Engineer: What is the tryptophan on a strand in the middle of this site?

Analyst: It belongs to elongation factor GreAB from an unclassified Opitutaceae bacterium, and lies among nonpolar side chains bordered by acidic ones. All structures and binding effects here come from computation rather than measurement.

Engineer: The target sequence, possibly a single domain, is: MIMENNTDLYISRADLLQIRSRLNLISEGKHDRENLARLQAELDRALIIEDDTAMPDGVVMINSEVRLQDLDTNEAETWTLALPEHADPAARRLSILAPMGAALIGYKAGDVVTWDMPGGVRRLRIVESRRRPRPVVPAMTLPAFGPPPS

Our starting minibinder is: SLEKLKKKYSKEVMEFSEDYADAFKELAKGKSGKKKRLIFNIVLSNHVFFQHKLFDVDEEDAVLLLKEYTGFN

Structure prediction before any mutation:
């Protein structure tokens, strides 16, 4: 019962903390529970990088611009992974907590990941991944990301 | 179908879907059908996540909303 068993997974300490502080935003629906469990398992097995300069090239991080190729069609698209409050589809920024973002974090260029979506499972190849500077945008671009449940 | 969704959910849900649909239409301009499909799937994943988290919209309904407002199937 293995999904990405032949692929090393890397996460910076900073990204780990940002993801964990937002895990309580994942609700208790069936798909939310599966997505949370997958993300938690990946975070548990990840190699934690304390110094960002030691991060291998091409690792997908928060704010990485990632070129993704759909292996069924060979079509490719470039999107930036962002914290939920900075997501904006018009700017090609995708929430790291959405199922696609959760499937990508910590993998690197060359890796193939699976993505659960309403029409079925898709296989995506990470063609390129480049770190971008942290966006200089106001926090809370969404109307309300409610307080975490207690 | 869209009329049923408008009765079930708030105006804010509809406006959110319209914003996402507009984003999709801009991103999809001039693209091949296969490219449009990939763009749609990415936008849809994000739309479903936020409709659920912000407005408690069912996943199936969030999918239908984006399909209705984009006309893309």
């Amino acid at each position: 019962m293995i999904m990405e068993n032949n692929t090393d997974l890397y996460i910076s300490r900073a990204d780990l903390l940002q993801i964990r502080s937002r895990l309580n935003l994942i609700s208790e629906g069936k798909h939310d529970r599966e997505n949370l469990a997958r993300l938690q398992a990946e975070l548990d097995r990840a190699l934690i990088i304390e110094d960002d300069t030691a991060m291998p090239d091409g690792v997908v991080m928060i704010n990485s611009e990632v070129r993704l190729q759909d292996l069924d069609t060979n079509e490719a698209e470039t999107w930036t992974l962002a914290l939920p409050e900075h997501a904006d589809p018009a700017a090609r920024r995708l929430s790291i907590l959405a199922p696609m973002g959760a499937a990508l974090i910590g993998y690197k260029a060359g890796d193939v990941v699976t993505w659960d979506m309403p029409g079925g499972v898709r296989r995506l190849r990470i063609v390129e991944s480049r770190r971008r500077p942290r966006p200089v945008v106001p926090a809370m671009t969404l109307p309300a990301f409610g307080p975490p449940p207690s | 179908s869209l009329e049923k969704l408008k009765k079930k959910y708030s105006k804010e849900v509809m406006e959110f879907s319209e914003d996402y649909a507009d984003a999709f239409k801009e991103l999809a301009k001039g693209k091949s059908g296969k490219k449009k499909r990939l763009i749609f799937n990415i936008v849809l994943s994000n739309h479903v996540f936020f409709q659920h988290k912000l407005f408690d919209v069912d996943e199936e309904d969030a999918v239908l909303l984006l399909k209705e407002y984009t006309g893309f199937n």

How do they meet?

Analyst: That tryptophan is target W79. The binder's third helix runs across it, with I42 between target W79 and W115, L38 over the stretch from E75 to E77, and F50 against P84 and A87. Its second helix covers the target loop around P89.

Engineer: What happens with Y20I+N41W+I42W+K53V?

Analyst: The mutant ranks far worse than the start. Binder W42 leaves target E77 and W115 and reaches toward L68 and L104, while W41 trades M117 for R122. V53 loses a hydrogen bond to the target's L25 backbone, and I20 still touches P89. Adjacent tryptophans may be too bulky, but no substitution is tested alone.

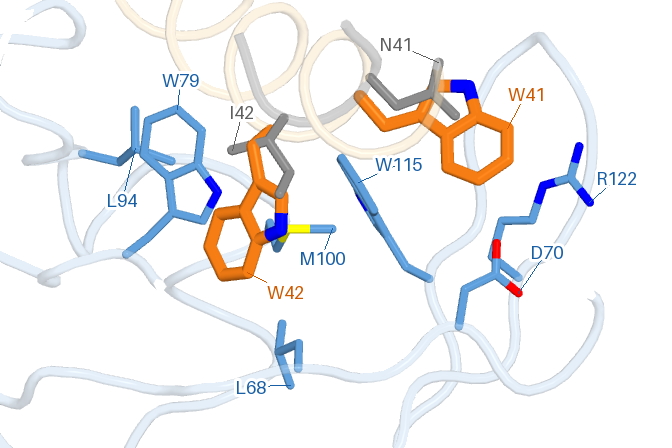
Binder I42W and N41W near target W79, M100, W115 and R122, with old side chains gray, new ones orange and target residues blue. The close-ups each come from a single predicted structure, whose polar contacts are dashed; a bond that most other predictions lack is treated as absent in the text.

Engineer: And V48I?

Analyst: It ranks about the same. Valine has no steady contact, and isoleucine reaches target P118. Binder F50 meanwhile loses target L142, so the change may simply even out.

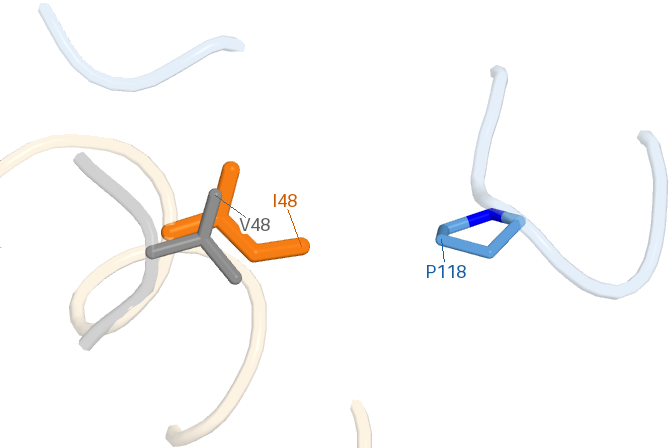
Binder V48I beside target P118.

Engineer: What does F50Y do?

Analyst: Predicted affinity decreases. The phenylalanine rests against target P84, A87, S95, L142 and F145. Tyrosine hydrogen-bonds to the P84 backbone but gives up nonpolar contact with P84 and L142. The bond probably does not repay the cost of burying a hydroxyl.

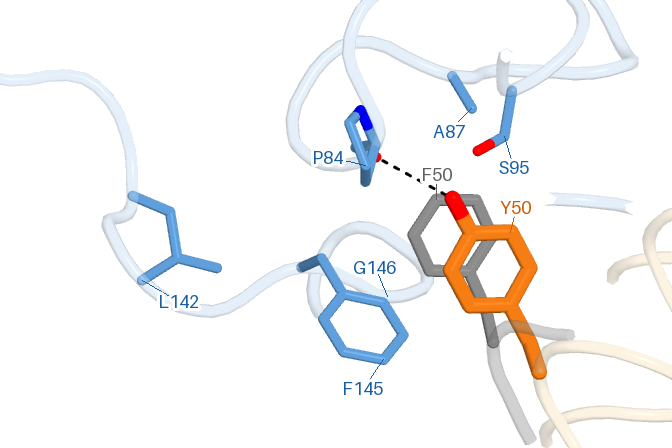
Binder F50Y among target P84, A87, S95, L142 and F145.

Engineer: How about L27Y+L38K+L44M+F50I?

Analyst: This ranks far worse, and the binder cannot be placed reliably, so there are no new contacts to read. The mutant removes the ring at binder position 50, charges position 38, and enlarges position 27 beside target W79 and R92. Any of these could contribute.

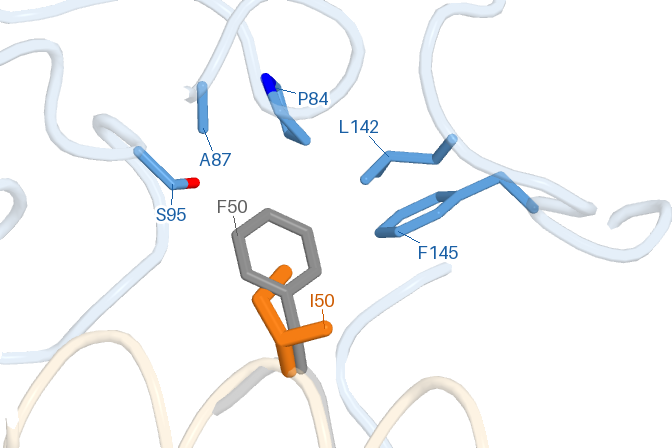
Binder F50I, laid onto the earlier pose, near target P84, A87 and L142.

Engineer: What about K35R?

Analyst: Predicted affinity is essentially unchanged. Arginine keeps the lysine's salt bridge to target E77 and hydrogen bond to the A76 backbone, and adds a bridge to E75. Water competes for surface charges, which may explain why the addition earns nothing.

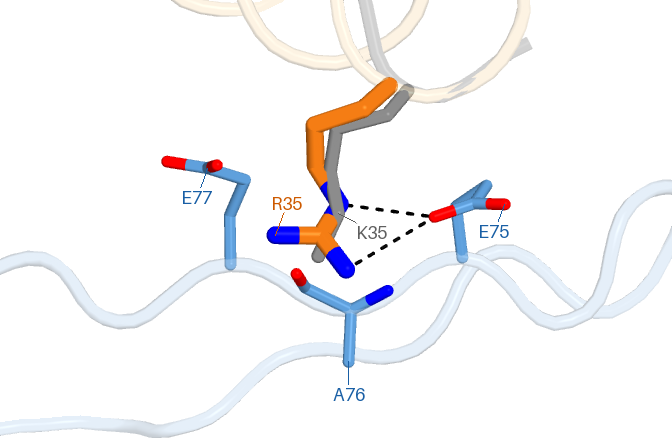
Binder K35R with target E75, A76 and E77.

Engineer: And K53L?

Analyst: It ranks better and becomes the running best. Leucine stays against target I26, though the lysine's hydrogen bond to the L25 backbone goes. Binder H52 also shifts from target D32 to H31. An uncharged, greasy side chain plausibly suits this spot, although the contacts alone do not explain the gain.

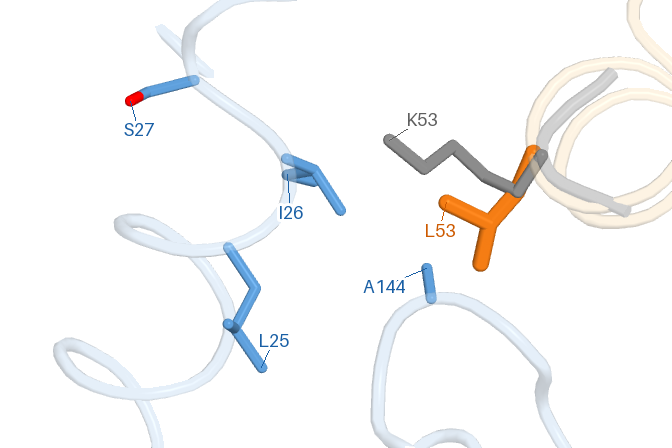
Binder K53L near target L25, I26 and S27.

Engineer: With L53 carried forward, what does F50T do?

Analyst: Predicted affinity decreases sharply, and no dependable binding arrangement emerges. This substitution stands alone, so it shows how much rests on binder F50. Small, polar threonine presumably cannot fill the space between target P84, A87, S95 and L142.

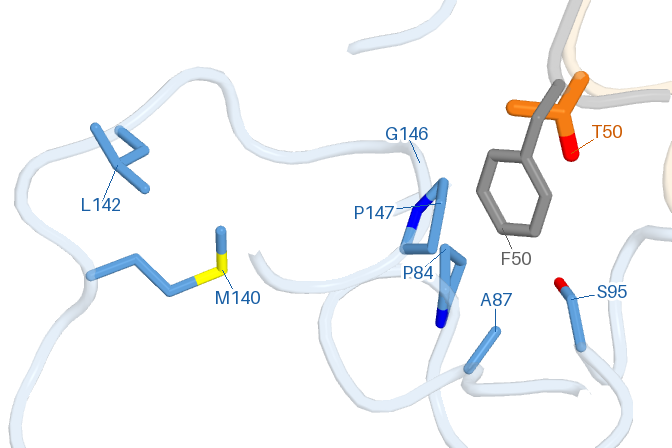
Binder F50T with target P84, A87, S95 and L142.

Engineer: How does A23D+N46H+H52Q+V63I fare?

Analyst: It ranks far worse, and the binder sits differently. Binder D23 moves from target P89 and A90 to the region around K30. H46 loses the asparagine's hold on target L94 and the S95 backbone, meeting L97 and A98 instead. Q52 leaves H31, and I63 leaves P118. With everything displaced, the cause is unclear.

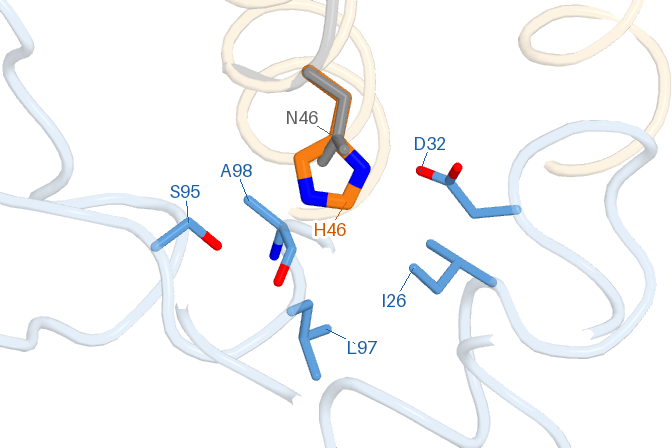
Binder N46H, with the old binder laid onto the new pose, near target S95, L97 and A98.

Engineer: And K34H+L38R+S45V+F50M?

Analyst: Predicted affinity decreases steeply, with the binder's placement left uncertain. Its F50 ring is missing again, but the substitutions also alter the residues facing target E75, E77 and W115, so the loss cannot be assigned to one position.

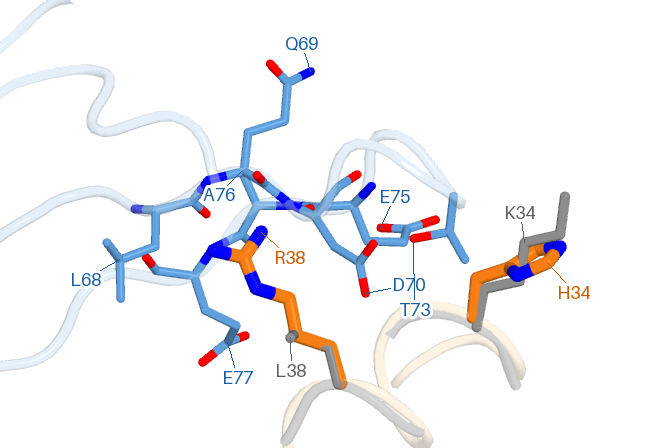
Binder L38R and K34H, laid onto the earlier pose, near target D70, E75 and E77.

Engineer: What about V43I?

Analyst: The ranking holds about level. Both side chains lean on target W79, and the extra carbon finds no new partner.

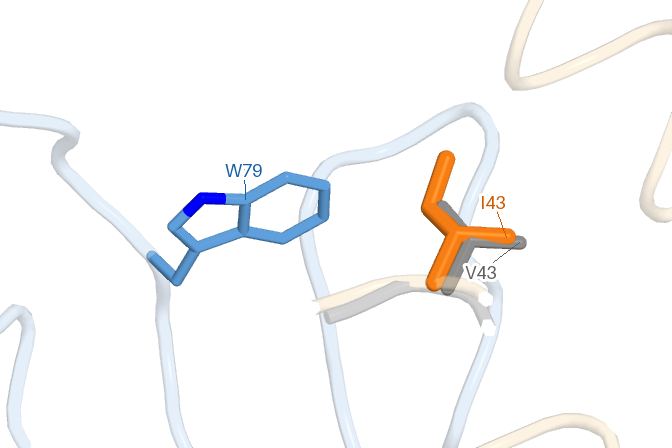
Binder V43I against target W79.

Engineer: How does F16L+K34I+F49L+D56E compare?

Analyst: The mutant ranks far worse and adopts another pose. Binder F49 lies against target S95, L97 and A98, whereas L49 ends up by W79, L94 and M100. I34 loses target E75, E56 loses a hydrogen bond to H31, and position 16 has no steady contact either way. The F49 ring may help align the helix, but that is not isolated.

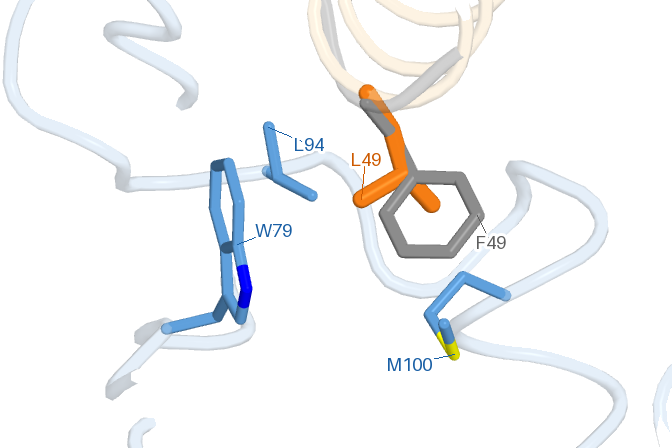
Binder F49L, with the old binder laid onto the new pose, near target W79, L94 and M100.

Engineer: And D22N+A23D+H52Q+F72L?

Analyst: Predicted affinity hardly moves. Binder D23 keeps target P89 and A90, despite nearing the like-charged D88. Q52 stays by target H31 and hydrogen-bonds to R33, while positions 22 and 72 remain off the interface. Since A23D and H52Q are tolerated here, their earlier mutant may owe its drop to N46H or V63I.

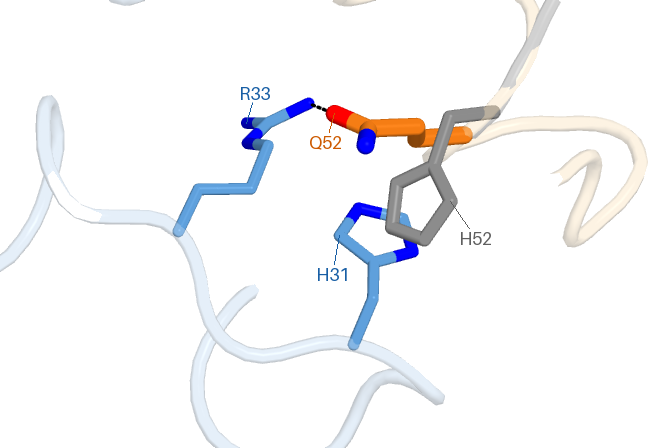
Binder H52Q with target H31 and R33.

Engineer: What comes of F16Y+K34I+I42S+E59D?

Analyst: It ranks far worse, without a trustworthy placement. Binder I42 normally fills the space among target E77, W79, M100 and W115, which serine would leave largely empty. That is a likely cause, though K34I now appears in two poorly ranked mutants as well.

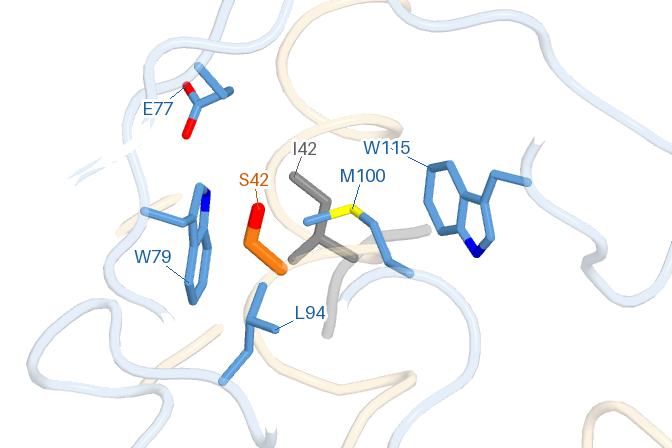
Binder I42S, laid onto the earlier pose, among target W79, M100 and W115.

Engineer: What does V48I do now that L53 is present?

Analyst: Again the ranking is about even. This time neither valine nor isoleucine holds a steady target contact, suggesting a peripheral position.

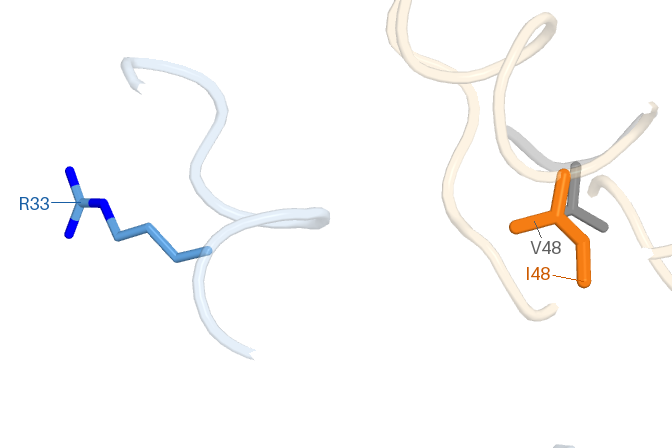
Binder V48I near target R33.

Engineer: And L38W?

Analyst: It ranks worse. Tryptophan keeps the leucine's contacts with target D70, E75, A76 and E77 and adds L68, W115 and L124. However, binder N41 loses target W115. The large ring may crowd its neighbours, so touching more need not mean fitting better.

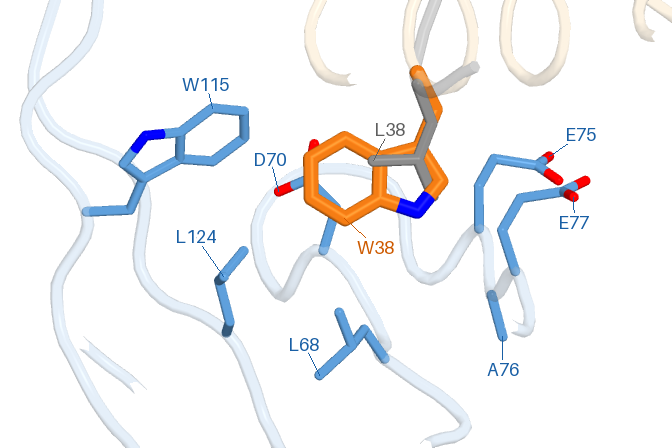
Binder L38W among target L68, E75, E77, W115 and L124.

Engineer: What about L27H+N41D+N46E+H52G?

Analyst: Predicted affinity increases, making this the running best. Binder H27 keeps the leucine's contacts with target W79 and R92 and adds hydrogen bonds to the P89 and A90 backbone. D41 stays against target W115 and M117 while forming a salt bridge with R122. E46 preserves the bond to the S95 backbone, and G52 only grazes H31. The new polar pairings are plausible contributors, but the credit belongs to the set.

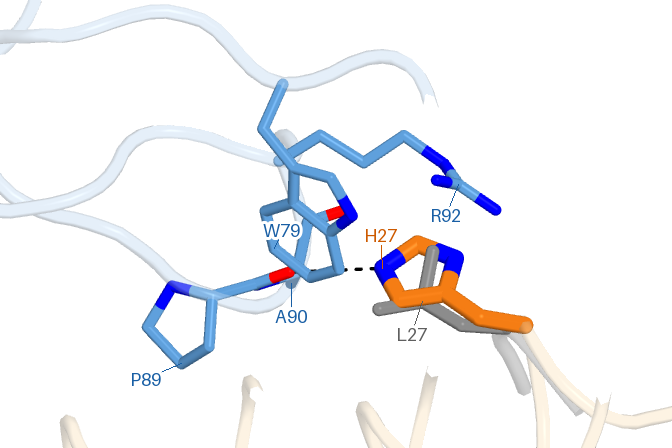
Binder L27H with target W79, P89, A90 and R92.

Engineer: Which design comes out on top overall?

Analyst: That one, which carries L27H+N41D+N46E+H52G+K53L. It ranks far better than the start, and its interface is predicted with confidence. Its sequence is: SLEKLKKKYSKEVMEFSEDYADAFKEHAKGKSGKKKRLIFDIVLSEHVFFQGLLFDVDEEDAVLLLKEYTGFN

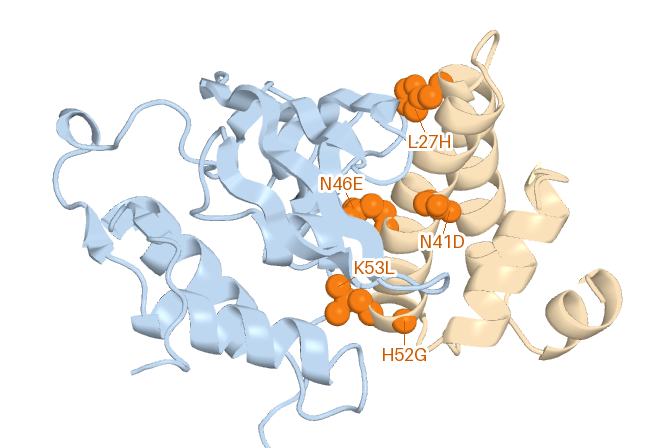
The final complex, with the target pale blue, the binder pale orange and side chains that differ from the start as orange spheres.

Engineer: So what does this target want from a binder?

Analyst: The predictions favor a helix with well-fitted nonpolar side chains. The clearest case is binder F50 against target P84 and A87, where even tyrosine ranks worse. Leucine is preferred to tryptophan at binder position 38 and to lysine at 53. I42 between the target's tryptophans and F49 by its L97 and A98 also look important, though they change only in combinations.

Around that core, the favored design has a positive residue at 35 for target E77, an acid at 41 for R122, and backbone hydrogen bonds from positions 27 and 46. Conservative substitutions at 35, 43 and 48 make little difference. The predictions argue against shrinking the core side chains, making them polar, or crowding positions 38 and 42 with tryptophan.